Designing a minibinder against a grass 14-3-3 protein

The target is a 14-3-3 domain-containing protein from Poaceae, with this sequence: MAAVDARVFYLKMKGDYHRYLAEFKTGAERKDAADSTLAAYQAAQDIAVKELPPTHPIRLGLALNFSVFYYEILSSPDRACSLAKQAFDEAISELDSLGEESYKDSTLIMQLLRDNLTLWTSDMQEDGGDEMRDANKPDEEQ

Our starting minibinder is: MLEKFIRIHLKLDILLLMSSKKNKKAKKRIISKSEEVIKELANDEDYKEIVIISSKQIELIKEIIEQ

Folding the sequences together gives this model.
Amino acid sequence: MAAVDARVFYLKMKGDYHRYLAEFKTGAERKDAADSTLAAYQAAQDIAVKELPPTHPIRLGLALNFSVFYYEILSSPDRACSLAKQAFDEAISELDSLGEESYKDSTLIMQLLRDNLTLWTSDMQEDGGDEMRDANKPDEEQ
Amino acid sequence: MLEKFIRIHLKLDILLLMSSKKNKKAKKRIISKSEEVIKELANDEDYKEIVIISSKQIELIKEIIEQ
Repeated sequence: MAAVDARVFYLKMKGDYHRYLAEFKTGAERKDAADSTLAAYQAAQDIAVKELPPTHPIRLGLALNFSVFYYEILSSPDRACSLAKQAFDEAISELDSLGEESYKDSTLIMQLLRDNLTLWTSDMQEDGGDEMRDANKPDEEQ
Repeated sequence: MLEKFIRIHLKLDILLLMSSKKNKKAKKRIISKSEEVIKELANDEDYKEIVIISSKQIELIKEIIEQ
């Protein structure tokens, strides 16, 4: 375990703690918690993007939680989707960097990023109106 | 040890995001596993800061799921 892994993880945990506070609190306390969340996640993100591969489970887990923070606490669905999509796409482009030890964690988090994107994109379209979309399966069957 | 703790913590994150719409029992089970790993890490001075912040976090999560 590299020291940089521990540093990113610690900063992510700080963000996580303040995000849970923000979910629990209201008013000025919620705003203070949200500000602390943003600062911690941004600091973690700056290091993670520089020092960790995009498939690293800590980097992916940070992106997941940071995107949830944008969506649920800051009510910023565009930023939430952009962050989640970028993290997912970068991980997809470097799948061969997955280690045998961590690939299950990394792929699970990537699935959650995609699930959130699907859900959040659907929610944004609901606000914009109904689009007639026949169930023409663009995906292959199996 | 730190790798084990990271994996449990990431799994807890995942479960809270999914299970916040579901079963309180599953959340309590993962919390118990997290507490076990925190106790193991507490034996190692190198992880003191992680133990402190994760312990505080677990207490907040317990309050949230009891609401």

Every structure and every effect on binding we discuss comes from computation, and none has been measured.

Trial 1. We begin with D13V, L16V and E49K in the binder, and predicted binding is reduced. The mutations remove an acid and shorten a leucine in helix 1, and reverse a charge in helix 3. Neither the starting design nor this variant can be placed reliably on the target, so we have no contacts to explain the drop. The starting design remains our parent, the best design so far.

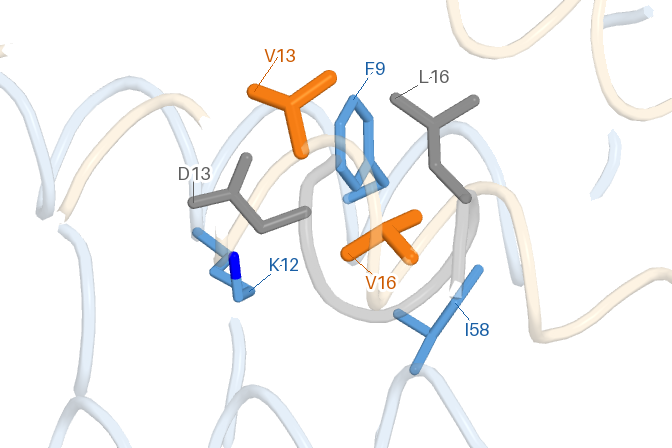
D13V and L16V near target F9, K12 and I58, with the old binder laid onto the new pose, old side chains in gray, new ones in orange and target residues in blue. Each close-up shows one of several predicted models, with close polar atoms joined by dashes; some don't hold up in repeat predictions, and the text doesn't count them.

Trial 2. Introducing L17N in helix 1 is predicted to raise binding greatly. With leucine there is no dependable model of the complex. With asparagine we get one, in which the new side chain rests against target L64 and hydrogen-bonds to target N65. An amide can pair with another amide as leucine cannot, which may help fix the binder in place. This becomes the parent.

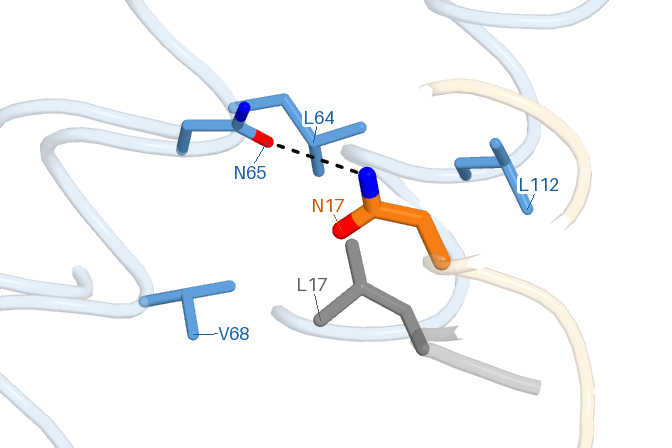
L17N with target L64, N65, V68 and L112.

Trial 3. After I53L and E63I, both in helix 3, the binder is expected to bind more tightly. Binder I53 meets only target M13, whereas L53 also reaches Y10, K14 and Y17. Position 63 stays against target F24, trading a charged side chain for a hydrophobic one that should suit the ring. Either change could outweigh the hydrogen bond and packing that binder E49 loses with target Y10. We keep both.

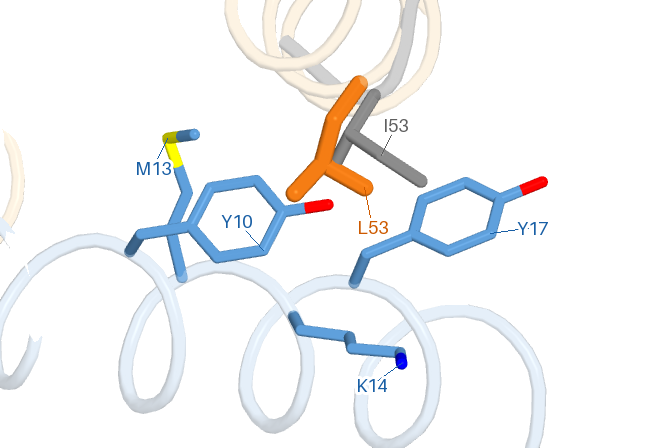
I53L with target Y10, M13, K14 and Y17.

Trial 4. The predicted effect of F5N, I6V and I14V is a large reduction in binding. In the parent, these helix 1 residues all make hydrophobic contacts: F5 with target F9 and M13, I6 with target M1, F9 and I58, and I14 with target L108 and I109. The variant no longer docks convincingly. Losing so much nonpolar surface is a plausible cause, though we cannot single out one mutation. The parent stays.

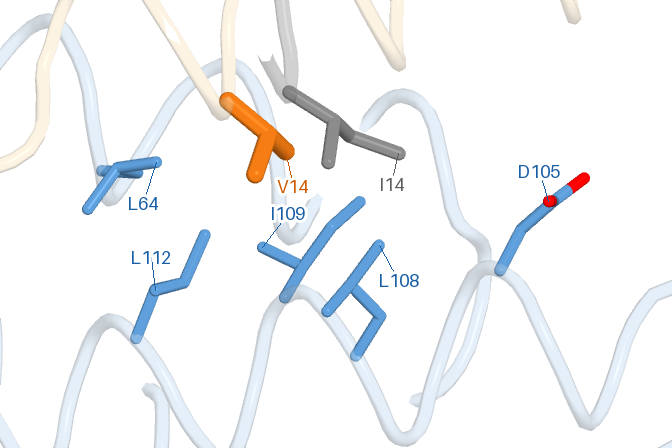
I14V with target L64, D105, L108, I109 and L112.

Trial 5. For E3R, computed binding is about steady. Binder E3, near the start of helix 1, lies against target M1 and hydrogen-bonds to its backbone. Arginine instead forms a salt bridge with target D5, while binder I6 loses touch with M1. The gain and the losses seem to cancel, and we stay with E3.

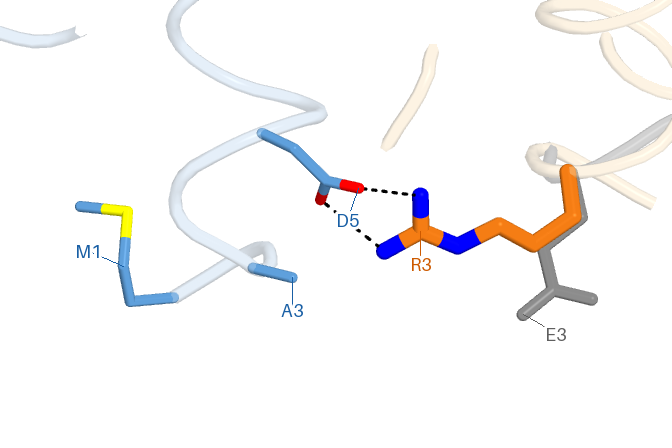
E3R with target M1, A3 and D5.

Trial 6. With F5Y, D13L and K56R, the modelled interaction suffers badly. Binder D13 in helix 1 has a salt bridge to target K12 and a hydrogen bond to target N65, despite sitting near the like charge of target D16. Leucine can make neither bond. Meanwhile, F5Y adds a hydroxyl beside target F9 and M13, and K56R enlarges a helix 3 residue lying on target Y17. No trustworthy complex emerges and any of these could be responsible, so we discard the set.

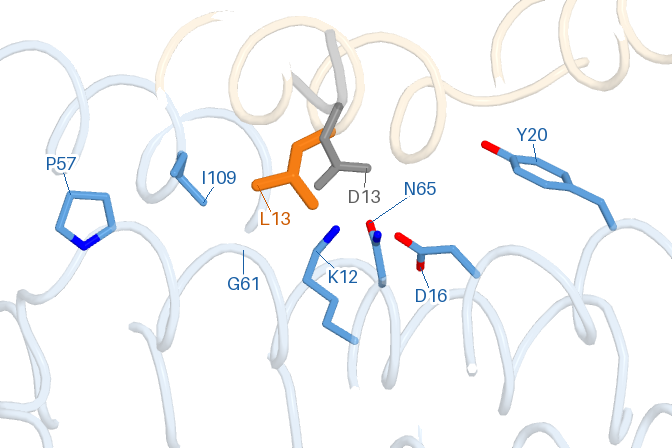
D13L with target K12, D16, Y20 and N65 among the surrounding residues.

Trial 7. Predicted binding after Q57T is improved. Both side chains sit against target Y20 from helix 3, but now binder H9 also reaches target M13, and binder I50 reaches target F9. Perhaps the shorter threonine lets both helices settle more snugly. We carry T57 forward.

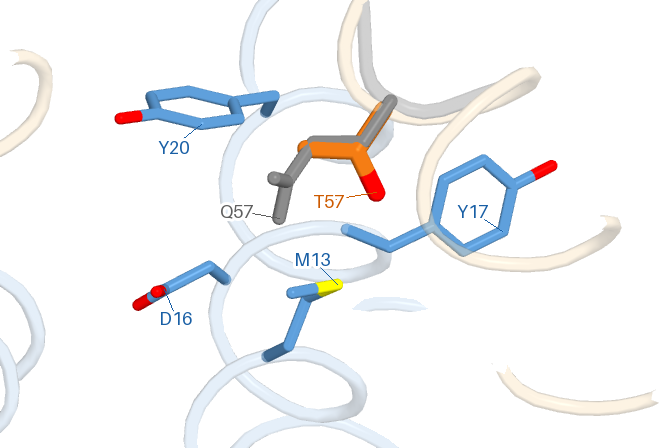
Q57T with target M13, D16, Y17 and Y20.

Trial 8. Introducing E3Y is expected to lower binding sharply. Glutamate leans on target M1, which tyrosine only grazes. Binder I14 gains target L112, but the new contacts from the previous trial vanish, as does the salt bridge from binder K11 to target D105. Since arginine is tolerated here, the trouble may be a rigid ring unsettling the wider interface. We keep the parent.

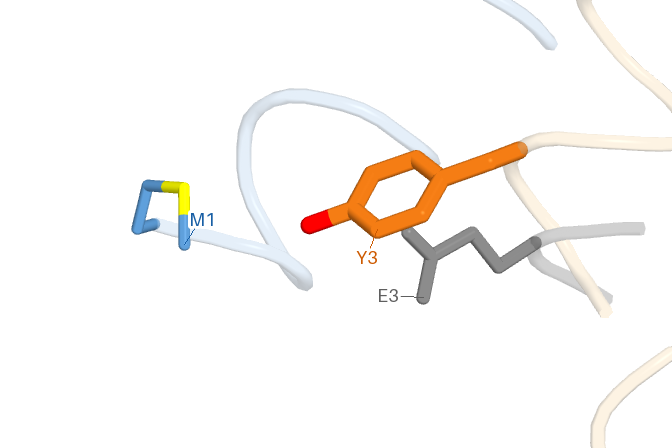
E3Y with target M1.

Trial 9. After L60V, the binder is predicted to bind more loosely. From helix 3, leucine spans target Y17, Y20, L21 and F24. Valine still meets the aromatic residues but falls short of L21, which suggests that this hydrophobic patch needs the longer side chain. L60 stays.

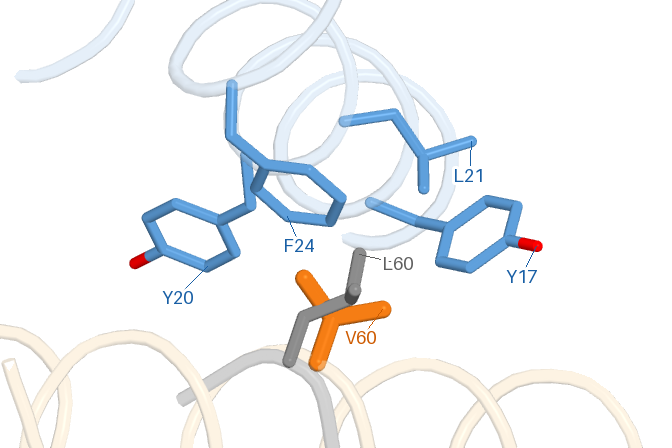
L60V with target Y17, Y20, L21 and F24.

Trial 10. The computed effect of S54G is an improvement in binding. Serine in helix 3 presses against target M13, while glycine hardly meets it. The contacts do not explain the gain, and glycine usually destabilizes a helix, although removing the side chain might relieve crowding. G54 joins the parent.

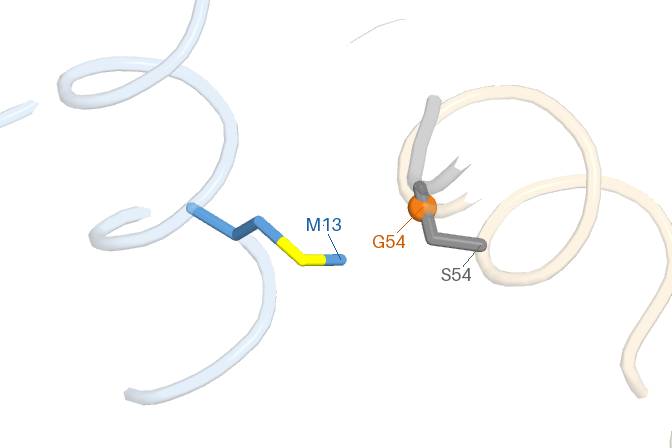
S54G with target M13.

Trial 11. For E3V, F5N and L10F, predicted binding is much lower. In helix 1 of the parent, E3 hydrogen-bonds to the backbone of target M1, F5 covers target F9 and M13, and L10 touches target P57. With the mutations, the binder's placement becomes uncertain. This is the second time F5N accompanies a large drop, but again it does not act alone. We leave the parent as it is.

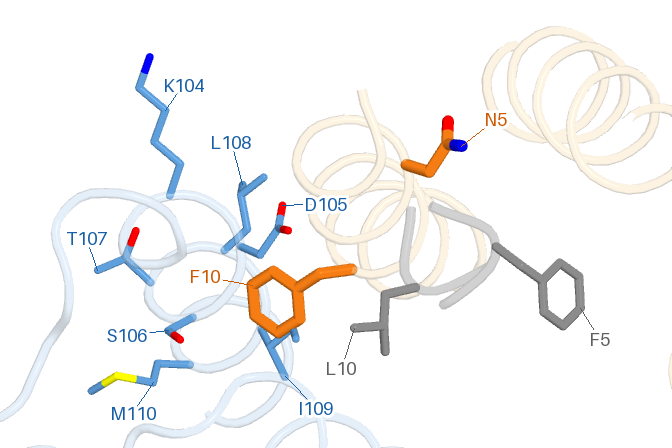
L10F and F5N, with the variant laid onto the parent's pose and target residues K104 through M110 drawn.

Trial 12. With I50V, the modelled interaction is essentially unaffected. Isoleucine in helix 3 touches target F9, Y10 and M13, and valine retains only Y10. Apparently the other contacts contribute little from this position. With nothing gained, we keep I50.

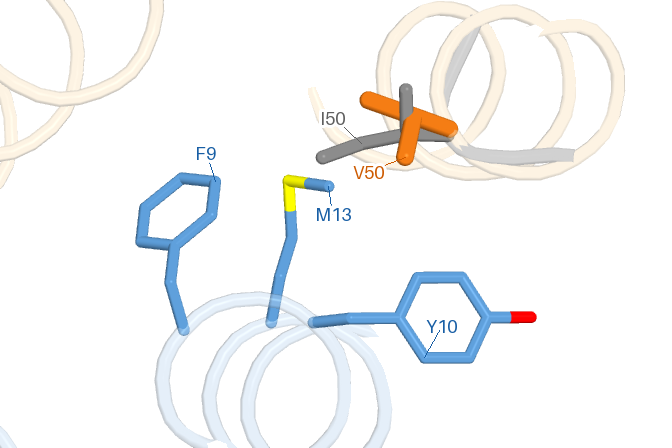
I50V with target F9, Y10 and M13.

Trial 13. Predicted binding after R7Q, K11Y and I50S is greatly reduced. Binder R7 only brushes target E101 and S102, but K11 has its salt bridge to target D105, and neither replacement holds a lasting contact. S50 exchanges hydrophobic packing for a hydrogen bond to the backbone of target Y10. The binder also shifts: its L2 meets target F9, its I6 leaves target M1 and F9 for H56 and P57, and its E3 leaves M1. The lost salt bridge and packing may both matter, and we take none of these forward.

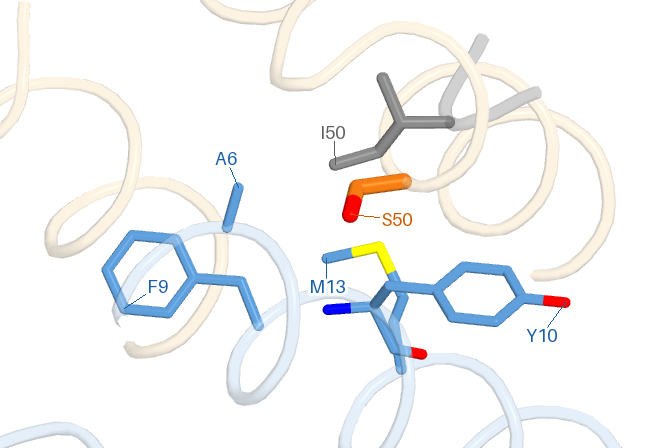
I50S with target A6, F9, Y10 and M13.

Trial 14. Introducing L10Q, I50F and L53T is predicted to lower binding substantially. Binder position 10 swaps packing on target P57 for a hydrogen bond to its backbone, and F50 has the same partners as I50. T53 hydrogen-bonds to target Y10 and still touches Y10, M13 and K14, but no longer reaches Y17. The new bonds may not repay the lost hydrophobic contact, or the phenylalanine may be too bulky. The parent stands.

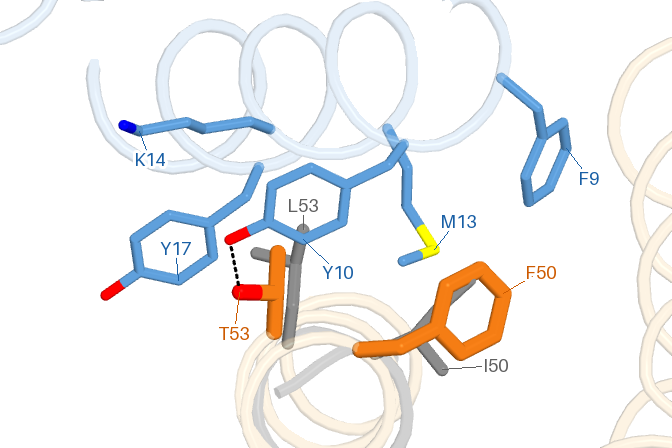
L53T and I50F with target F9, Y10, M13, K14 and Y17.

Trial 15. After L16H, the binder is expected to bind far more loosely. Leucine in helix 1 scarcely reaches target Y20, while histidine makes real contact with it, so the contacts alone do not account for the result. Possibly leucine supports the binder's own fold, or the polar ring is costly to bury. We retain L16.

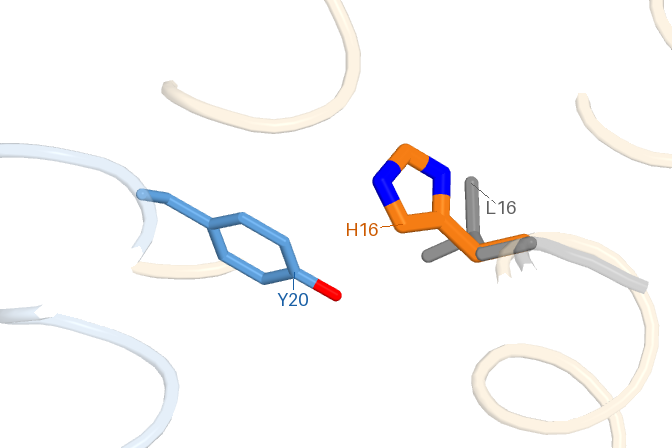
L16H with target Y20.

Trial 16. The predicted effect of H9Y, L10I and K56M is an improvement in binding. Like histidine, binder Y9 lies against target F9 and M13, and it adds a hydrogen bond to target D16. Position 10 moves from target P57 to D105. M56 stays on target Y17, now without lysine's charge, and binder T57 reaches that ring too. The added bond and packing could each help, but we cannot divide the credit. We keep all three.

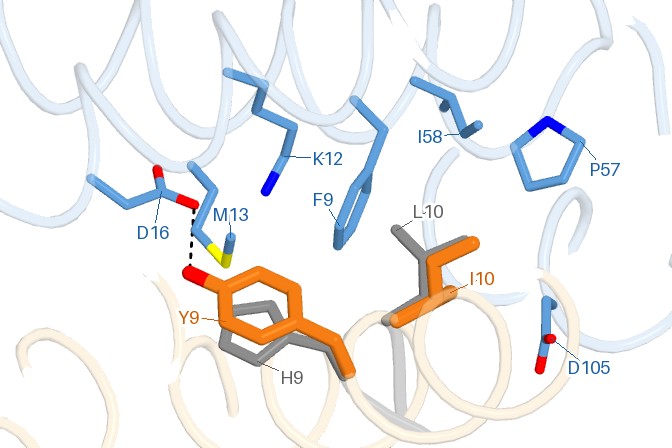
H9Y and L10I with target F9, M13, D16, P57 and D105 among the surrounding residues.

This gives us the best design overall, carrying H9Y, L10I, L17N, I53L, S54G, K56M, Q57T and E63I. Its interface is modelled with confidence, and its predicted binding is far better than at the start. Its sequence is: MLEKFIRIYIKLDILLNMSSKKNKKAKKRIISKSEEVIKELANDEDYKEIVILGSMTIELIKIIIEQ

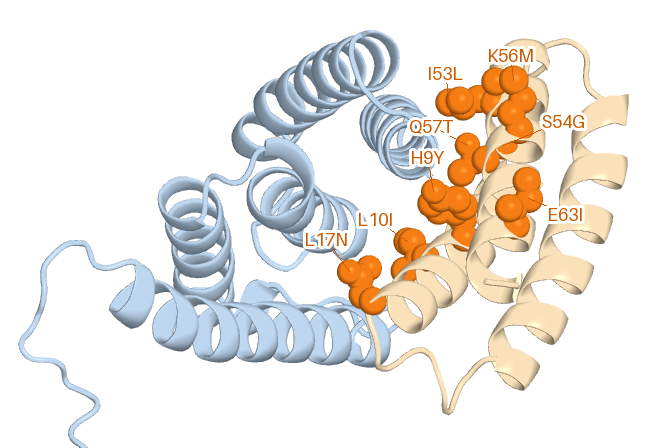
The final complex, with the target in pale blue, the binder in pale orange and side chains that differ from the start as orange spheres.

So what does this target want? The predictions favor a binder whose helix 1 combines hydrophobic packing with well-placed polar groups. Binder F5, I6 and Y9 gather around target F9, and binder I14 covers target L108 and I109. Binder Y9 pairs with target D16, K11 with target D105, and D13 with target K12 and N65. The clearest single lesson is the amide at binder position 17, facing target N65.

On helix 3, the predictions favor mostly hydrophobic side chains along target Y10, M13, Y17, Y20, L21 and F24. Binder L53 and L60 have the broadest reach, supported by I50, M56, I61, I63 and I64, with compact residues at positions 54 and 57. Position 50 tolerates valine.

The mutations to avoid, judged individually, are tyrosine at binder position 3, histidine at 16 and valine at 60. Making binder F5 or L53 polar, or removing the charge of K11 or D13, also looks unwise, though we see those changes only in combination with others.